Mutating a minibinder against a wheat NB-ARC protein

The target is an NB-ARC domain-containing protein from Triticum aestivum.

Target sequence: MVVQERLTRTNTLAGYLDDFQLIGREKEKSDIAELIEEQASTQESQVIAVWGMGGLGKTTLIKDVYQRQGVSNTFGKHAFVTVLRPFKLEELLRSLVLQLVVREDALDFAGDTQKNIGLMGVADLIEVLGRRSEGKRCLIVLDDLSAMVEWDKISPSLHEIKNLVIVITTRREDIAKHCCQKPKCIRLAQRS

Starting binder: QDIRDLFQEFEQLFFEFMDLFFRFVRNGNDHGEDHRRDRKYLFELMFEIYFEIQQAFVLLMRRQ

Structure prediction before any mutation:
């Protein structure tokens, strides 16, 4: 590509803006993926928050990032959960056990467990998450948090997972800042 | 609410099938590596189906 062609009045500007918008979308996804992967190198649990108004495609964007090979190669255990209303902690924790423990090691879990997963209470689910996550890097995406109280119940339940990166999505800035104790809150603004 | 109740009924059935299958697999673990590999693939198929159904219910519930 010749720089001189890009500097022509009409073609250069229009072409550059179109390329920039396409690169910007992919660059934005890549930047989030890189941030997630960078947190895996720490020995501390980390929280990343992605927030913005409804209709921005937050769920679609974060699902695309979550499914990237670089992310899945970095985290040996990973889960994606949509937070539903009314909020039920037990239901969310059971989904996490299913994705982080059972899906990856079904045969080992069958030999280790004495309870039907559907019958496990909160305490059982927390115990399994902590014990079966040992020695592994874990990624948990919590999509569509809608109240601070949801986070206040979820966060302590994940304390036993020692190498954990949590990514949340929410429509509300105040929820994002409540969850993110470090400046890792990413705003997705709708362009009008 | 009816969609969430329906999904919970599906989940309960799935967990009951999974529990029965886990108990059956524990006996099968004495039958060698080929049986272990086959059961692993079956579990992977089971979970693939479960997560596809779960995603469909999530999309339906979010439309409400």

Every structure here, and every gain, loss or tie, is computed rather than measured.

Q: The first trial makes Arg4His, Phe15Tyr and Glu16Tyr in the binder's first helix and Tyr50Phe in its second. Arg4 salt-bridges target Glu91, Phe15 rests on target Arg94, Leu98, Ile117 and Gly118, Glu16 grazes target Asn116, and Tyr50 meets target Leu98. Do they hurt binding?

A: Yes, predicted binding suffers. The binder shifts, His4 lacks the salt bridge, Tyr15 misses Ile117, and Phe50 only brushes Leu98. Any of these losses could contribute.

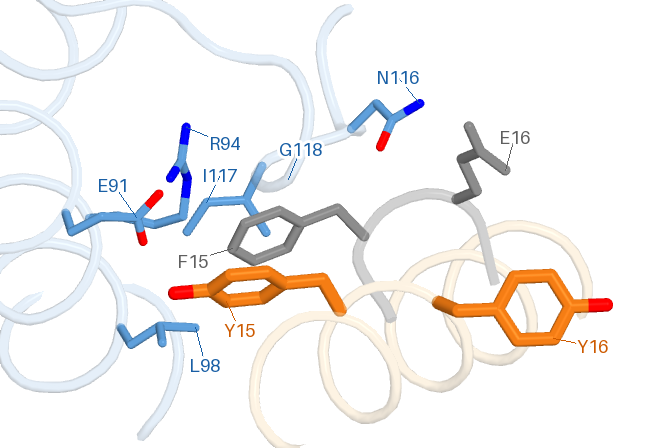
Phe15Tyr and Glu16Tyr near target Arg94, Leu98 and Asn116, with old side chains gray, new ones orange and target residues blue. These views use one predicted model apiece and draw its polar contacts as dashes; the text counts only contacts that most of the models share.

Q: Binder Phe22 covers target Val102, Phe109 and Ala110, Phe47 meets target Leu98, Val102 and Arg103, and Glu16 and Gln54 make glancing contact. Is binding lower or higher after Glu16Gln, Phe22Ser, Phe47Leu and Gln54Phe?

A: Far lower, by prediction, with no reliable placement of the binder. Removing rings from a largely hydrophobic surface is a plausible cause.

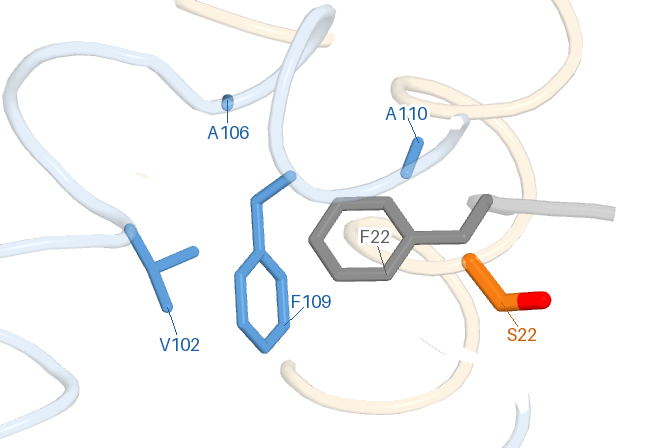
Phe22Ser, overlaid on the earlier pose, near target Val102, Phe109 and Ala110.

Q: Are Phe15Trp, Phe22Val, Arg36Trp and Arg39Phe a gain or a loss? Both phenylalanines are well seated, while Arg36 leans on target Leu107 and Arg39 skims it.

A: A large predicted loss. The binder moves, Trp15 leaves target Arg94, Ile117 and Gly118, and Val22 loses target Val102 and Phe109. Tryptophan may be too bulky and valine too short.

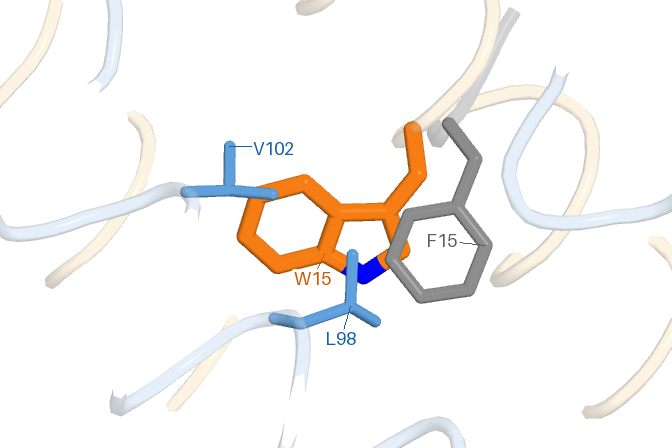
Phe15Trp near target Leu98 and Val102, with the old binder overlaid on the new pose.

Q: In the binder's second helix, Arg39 skims target Leu107 and Gln54 grazes target Ser95. Before I order Arg39Tyr with Gln54Arg, do they hurt binding?

A: No, they are predicted to help, and this becomes the running best. Tyr39 settles against Leu107, where a ring probably suits the nonpolar side chain, while Arg54 only brushes the target. Binder Phe7 and Phe14 also reach target Leu84 and Leu98, respectively. Neither mutation can take sole credit.

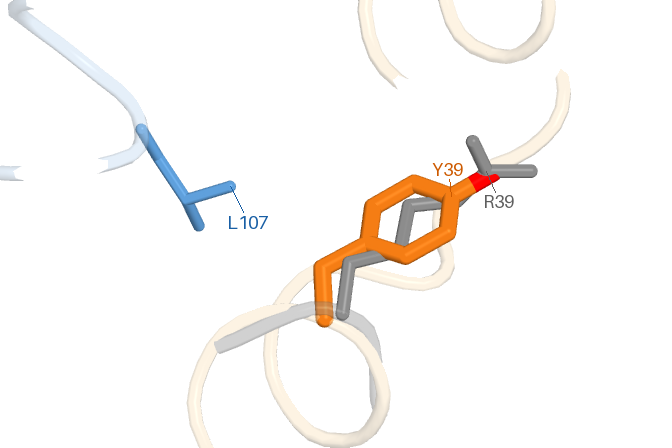
Arg39Tyr beside target Leu107.

Q: Is binding lower or higher after Phe7Leu, Phe15Arg, Glu48Asp and Met61Leu? Phe7 and Met61 touch target Leu84, Phe15 sits by target Arg94 and Leu98, and Glu48 has no lasting partner.

A: Lower, in the model. Arg15 loses Leu98 and brings positive charge close to Arg94, and Leu7 scarcely reaches Leu84. These costs may outweigh Asp48's new salt bridge to target Arg103.

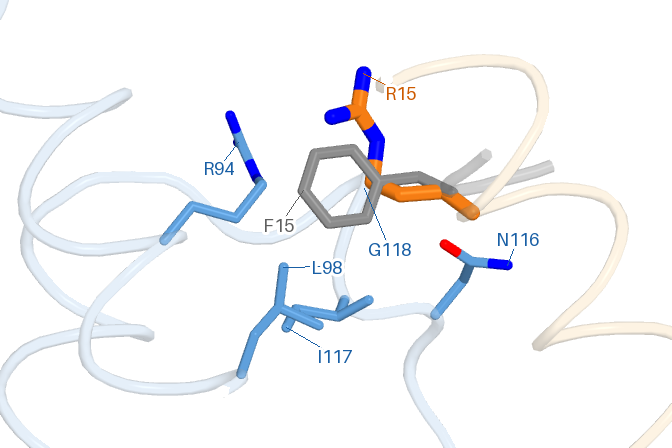
Phe15Arg near target Arg94, Leu98 and Ile117.

Q: Would Glu11Leu, Phe15Tyr, Met18Leu and Glu48Gln be a gain or a loss? Glu11 lies near target Glu91, Phe15 occupies its usual patch, Met18 touches target Leu98 and Ile117, and Glu48 is unpaired.

A: A predicted gain, and all four join the running best. Leu11 removes a likely repulsion between acids, Tyr15 keeps phenylalanine's contacts, and Leu18 and Gln48 touch lightly. Binder Glu44 gains a salt bridge to target Arg103, though Arg4 loses backbone hydrogen bonds. Better charge matching may explain it. Phe15Tyr has now appeared in both a loss and a gain, so its own effect is unclear.

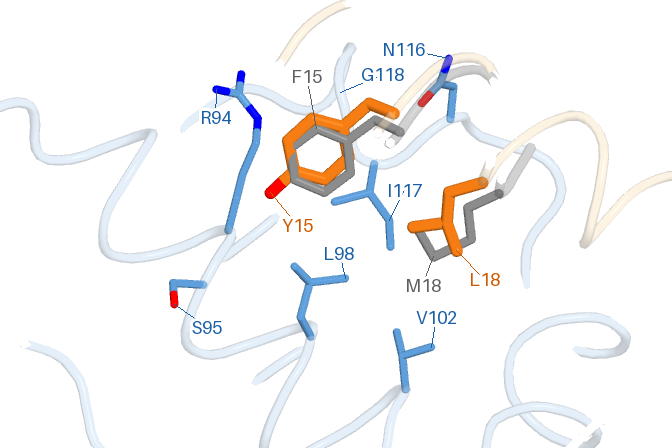
Phe15Tyr and Met18Leu near target Arg94, Leu98 and Ile117.

Q: Binder Gln12 and Leu42, on opposite helices, make no lasting target contact. Do Gln12Lys and Leu42Thr hurt binding?

A: No, the prediction is essentially neutral, probably because the replacements also stay clear of the target. The running best is unchanged.

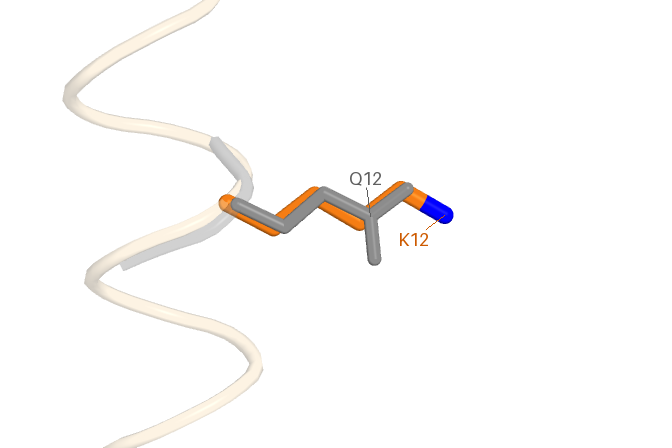
Gln12Lys, with no target residue near enough to draw.

Q: Binder Phe14 touches target Leu98, Tyr39 target Leu107, and Val58 target Thr82 and Leu84, while Arg62 salt-bridges target Asp144. Is binding lower or higher after Phe14Arg, Tyr39Leu, Val58Phe and Arg62Gln?

A: Predicted to be much lower, with no convincing complex. Glutamine cannot keep the salt bridge, arginine is a poor partner for leucine, and Phe58 may crowd its site.

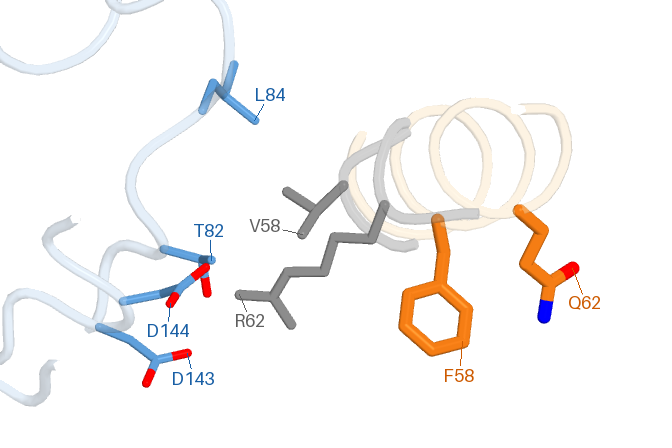
Arg62Gln and Val58Phe, overlaid on the earlier pose, near target Thr82, Leu84 and Asp144.

Q: Are Ile53Gly and Leu59Glu a gain or a loss? Both positions lie in the binder's second helix, clear of the target.

A: A wash, as modelled, and neither is kept. Both remain out of contact, although glycine generally destabilizes helices.

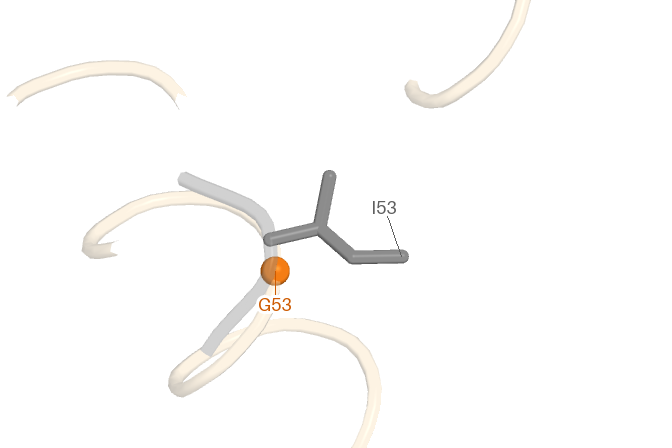
Ile53Gly, with no target residue close enough to show.

Q: Asp30 sits in the binder's loop without a target partner, and Phe57 rests on target Leu84. Would Asp30Thr with Phe57Tyr hurt binding?

A: No, the computed result is about even, and the running best stands. Tyr57 still meets Leu84, suggesting that the ring matters more than the hydroxyl.

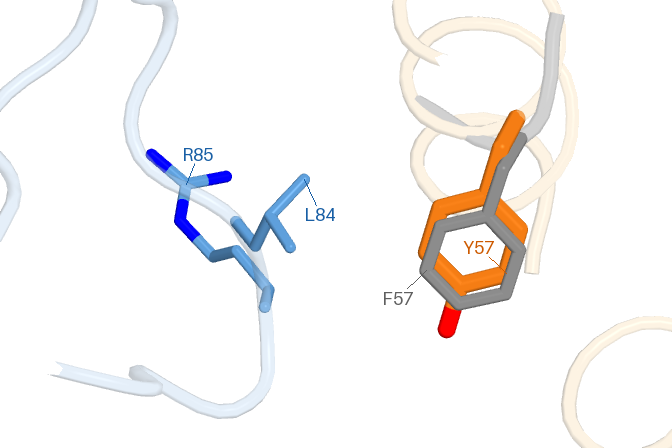
Phe57Tyr near target Leu84 and Arg85.

Q: Binder Phe7 touches target Leu84, and Tyr15 spans target Arg94, Leu98, Ile117 and Gly118. Is binding lower or higher after Phe7Val and Tyr15Leu?

A: Far lower in the prediction, which finds no dependable pose. Both replacements are hydrophobic, so the trouble may be lost reach and ring surface.

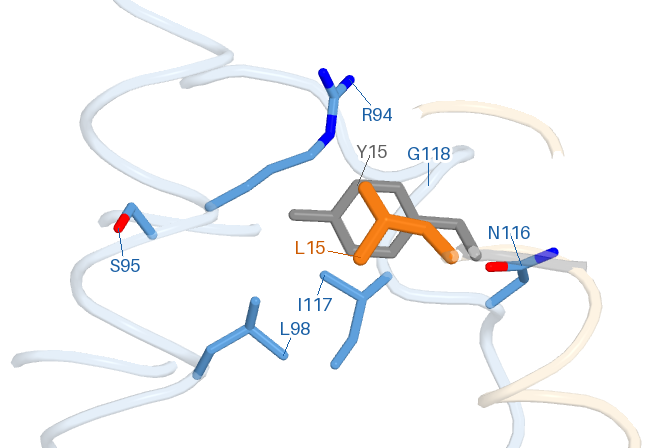
Tyr15Leu, overlaid on the earlier pose, near target Arg94, Leu98 and Ile117.

Q: Are Arg26Met and Gln55Arg a gain or a loss? Arg26 hydrogen-bonds to target Gln114 and the backbone of Ala110 and Thr113, and Gln55 to target Thr82.

A: A heavy predicted loss, leaving the binder's position uncertain. Methionine cannot donate those hydrogen bonds, and arginine may fit poorly beside Thr82.

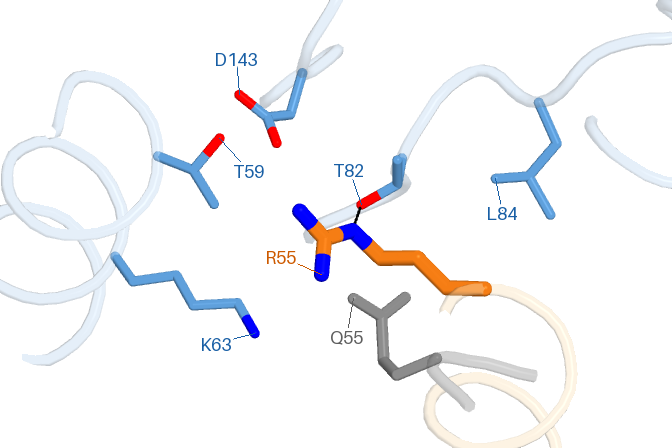
Gln55Arg near target Lys63, Thr82 and Asp143.

Q: Binder Tyr15 lies across target Arg94, Leu98, Ile117 and Gly118, and Asp19 touches target Asn116. Do Tyr15Ser and Asp19Thr hurt binding?

A: Yes, predicted binding suffers badly. The binder shifts and Ser15 retains only Arg94, while binder Phe7 and Phe14 lose their leucine partners. Thr19 hydrogen-bonds to Asn116 and the Ile117 backbone, but that apparently cannot replace the packing.

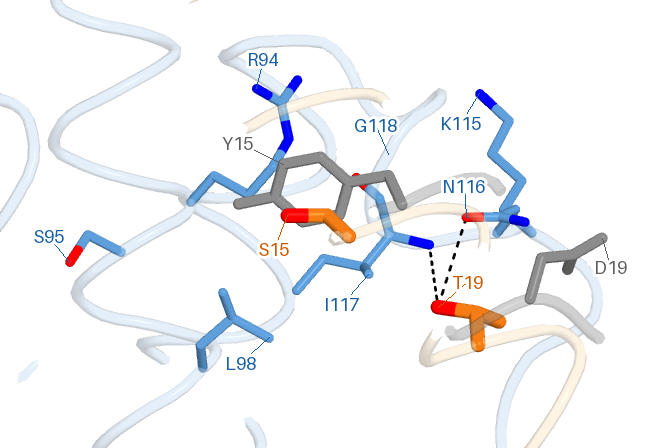
Tyr15Ser and Asp19Thr near target Arg94, Asn116 and Ile117.

Q: Binder Phe47 lies against target Gln99 and Arg103, while Tyr50 touches target Leu98 and hydrogen-bonds to Ser95. Is binding lower or higher after Phe47Thr and Tyr50Asp?

A: Much lower, as computed, with no trustworthy pose. Short polar side chains probably leave this target helix uncovered and put a charge near Leu98.

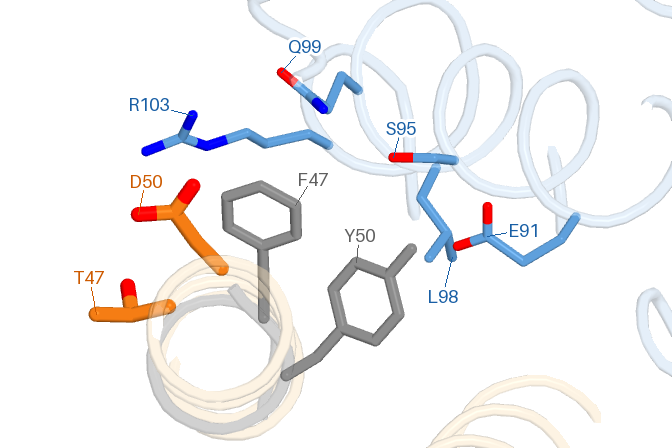
Phe47Thr and Tyr50Asp, overlaid on the earlier pose, near target Ser95, Leu98 and Arg103.

Q: In the running best, Arg54 now salt-bridges target Glu91 and hydrogen-bonds to the target's Thr82 backbone. Asp19 touches target Asn116, Phe57 meets target Leu84, and Met61 grazes target Arg85. Are Asp19Leu, Arg54Ser, Phe57Arg and Met61Gly a gain or a loss?

A: A large predicted loss, without a settled binding mode. Serine cannot replace the salt bridge, and Leu84 loses its aromatic partner at position 57, either of which could matter.

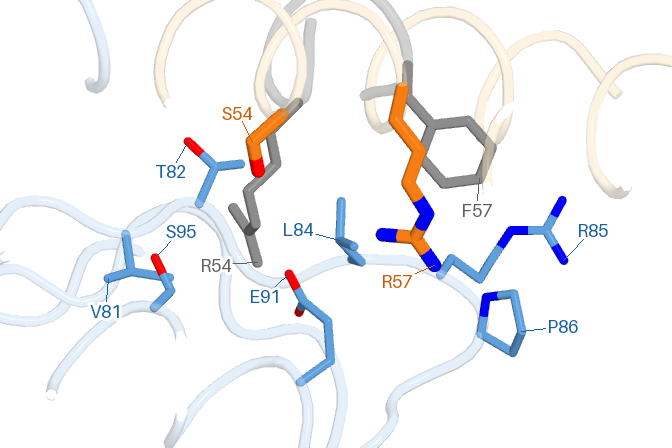
Arg54Ser and Phe57Arg, overlaid on the earlier pose, near target Thr82, Leu84 and Glu91.

Q: Binder Phe51 brushes target Phe80 and Gln99, and Phe57 rests on target Leu84. Do Phe51Arg and Phe57Ser hurt binding?

A: Yes, severely, according to a prediction that cannot place the binder reliably. Tolerance of tyrosine earlier fits a need for a ring at 57, though Arg51 may share the blame.

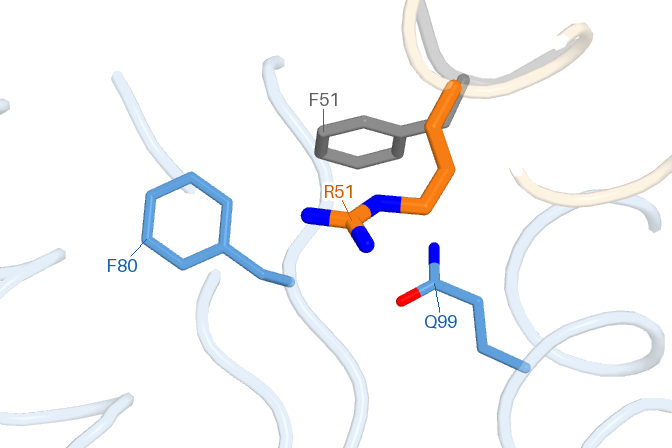
Phe51Arg near target Phe80 and Gln99.

Q: Binder Tyr15 covers its patch around target Leu98, and Phe43 contacts target Val102, Arg103 and Ala106. Is binding lower or higher after Tyr15Phe and Phe43Tyr?

A: Lower, by prediction. Phe15 keeps the same partners, but Tyr43 trades Val102 and Arg103 for target Leu107. Binder Glu44 loses its salt bridge and Tyr50 its hydrogen bond. This points tentatively to position 43, though neither mutation is tested alone.

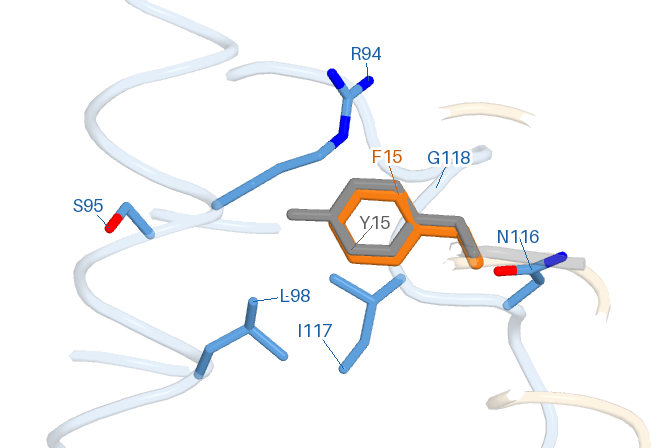
Tyr15Phe near target Arg94, Leu98 and Ile117.

The best design overall carries Glu11Leu, Phe15Tyr, Met18Leu, Arg39Tyr, Glu48Gln and Gln54Arg, and is predicted to bind better than the starting binder.

Final binder: QDIRDLFQEFLQLFYEFLDLFFRFVRNGNDHGEDHRRDYKYLFELMFQIYFEIRQAFVLLMRRQ

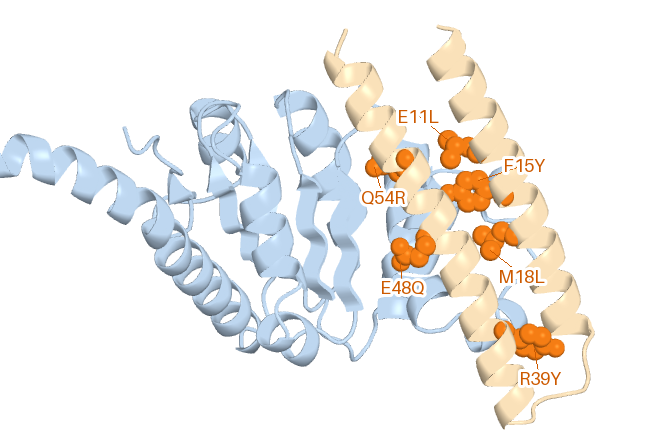
The final complex, with the target pale blue, the binder pale orange and mutated side chains as orange spheres.

What this target wants is inferred from grouped mutations. The predictions favor aromatic coverage: binder Phe14, Tyr15 and Tyr50 around target Leu98, Phe22 and Phe43 around target Val102, Phe47 against target Gln99 and Arg103, Tyr39 on target Leu107, and Phe7 plus phenylalanine or tyrosine at 57 on target Leu84.

They also favor matched polar partners: binder Glu44 with target Arg103, Arg54 with target Glu91, Arg62 with target Asp144, Arg26 with the target loop at Thr113 and Gln114, and Gln55 with target Thr82. Binder positions 12, 30, 42, 53 and 59 appear tolerant. The predictions argue against shrinking the interface rings, putting tryptophan at 15, or placing like charges beside target Glu91 or Arg94.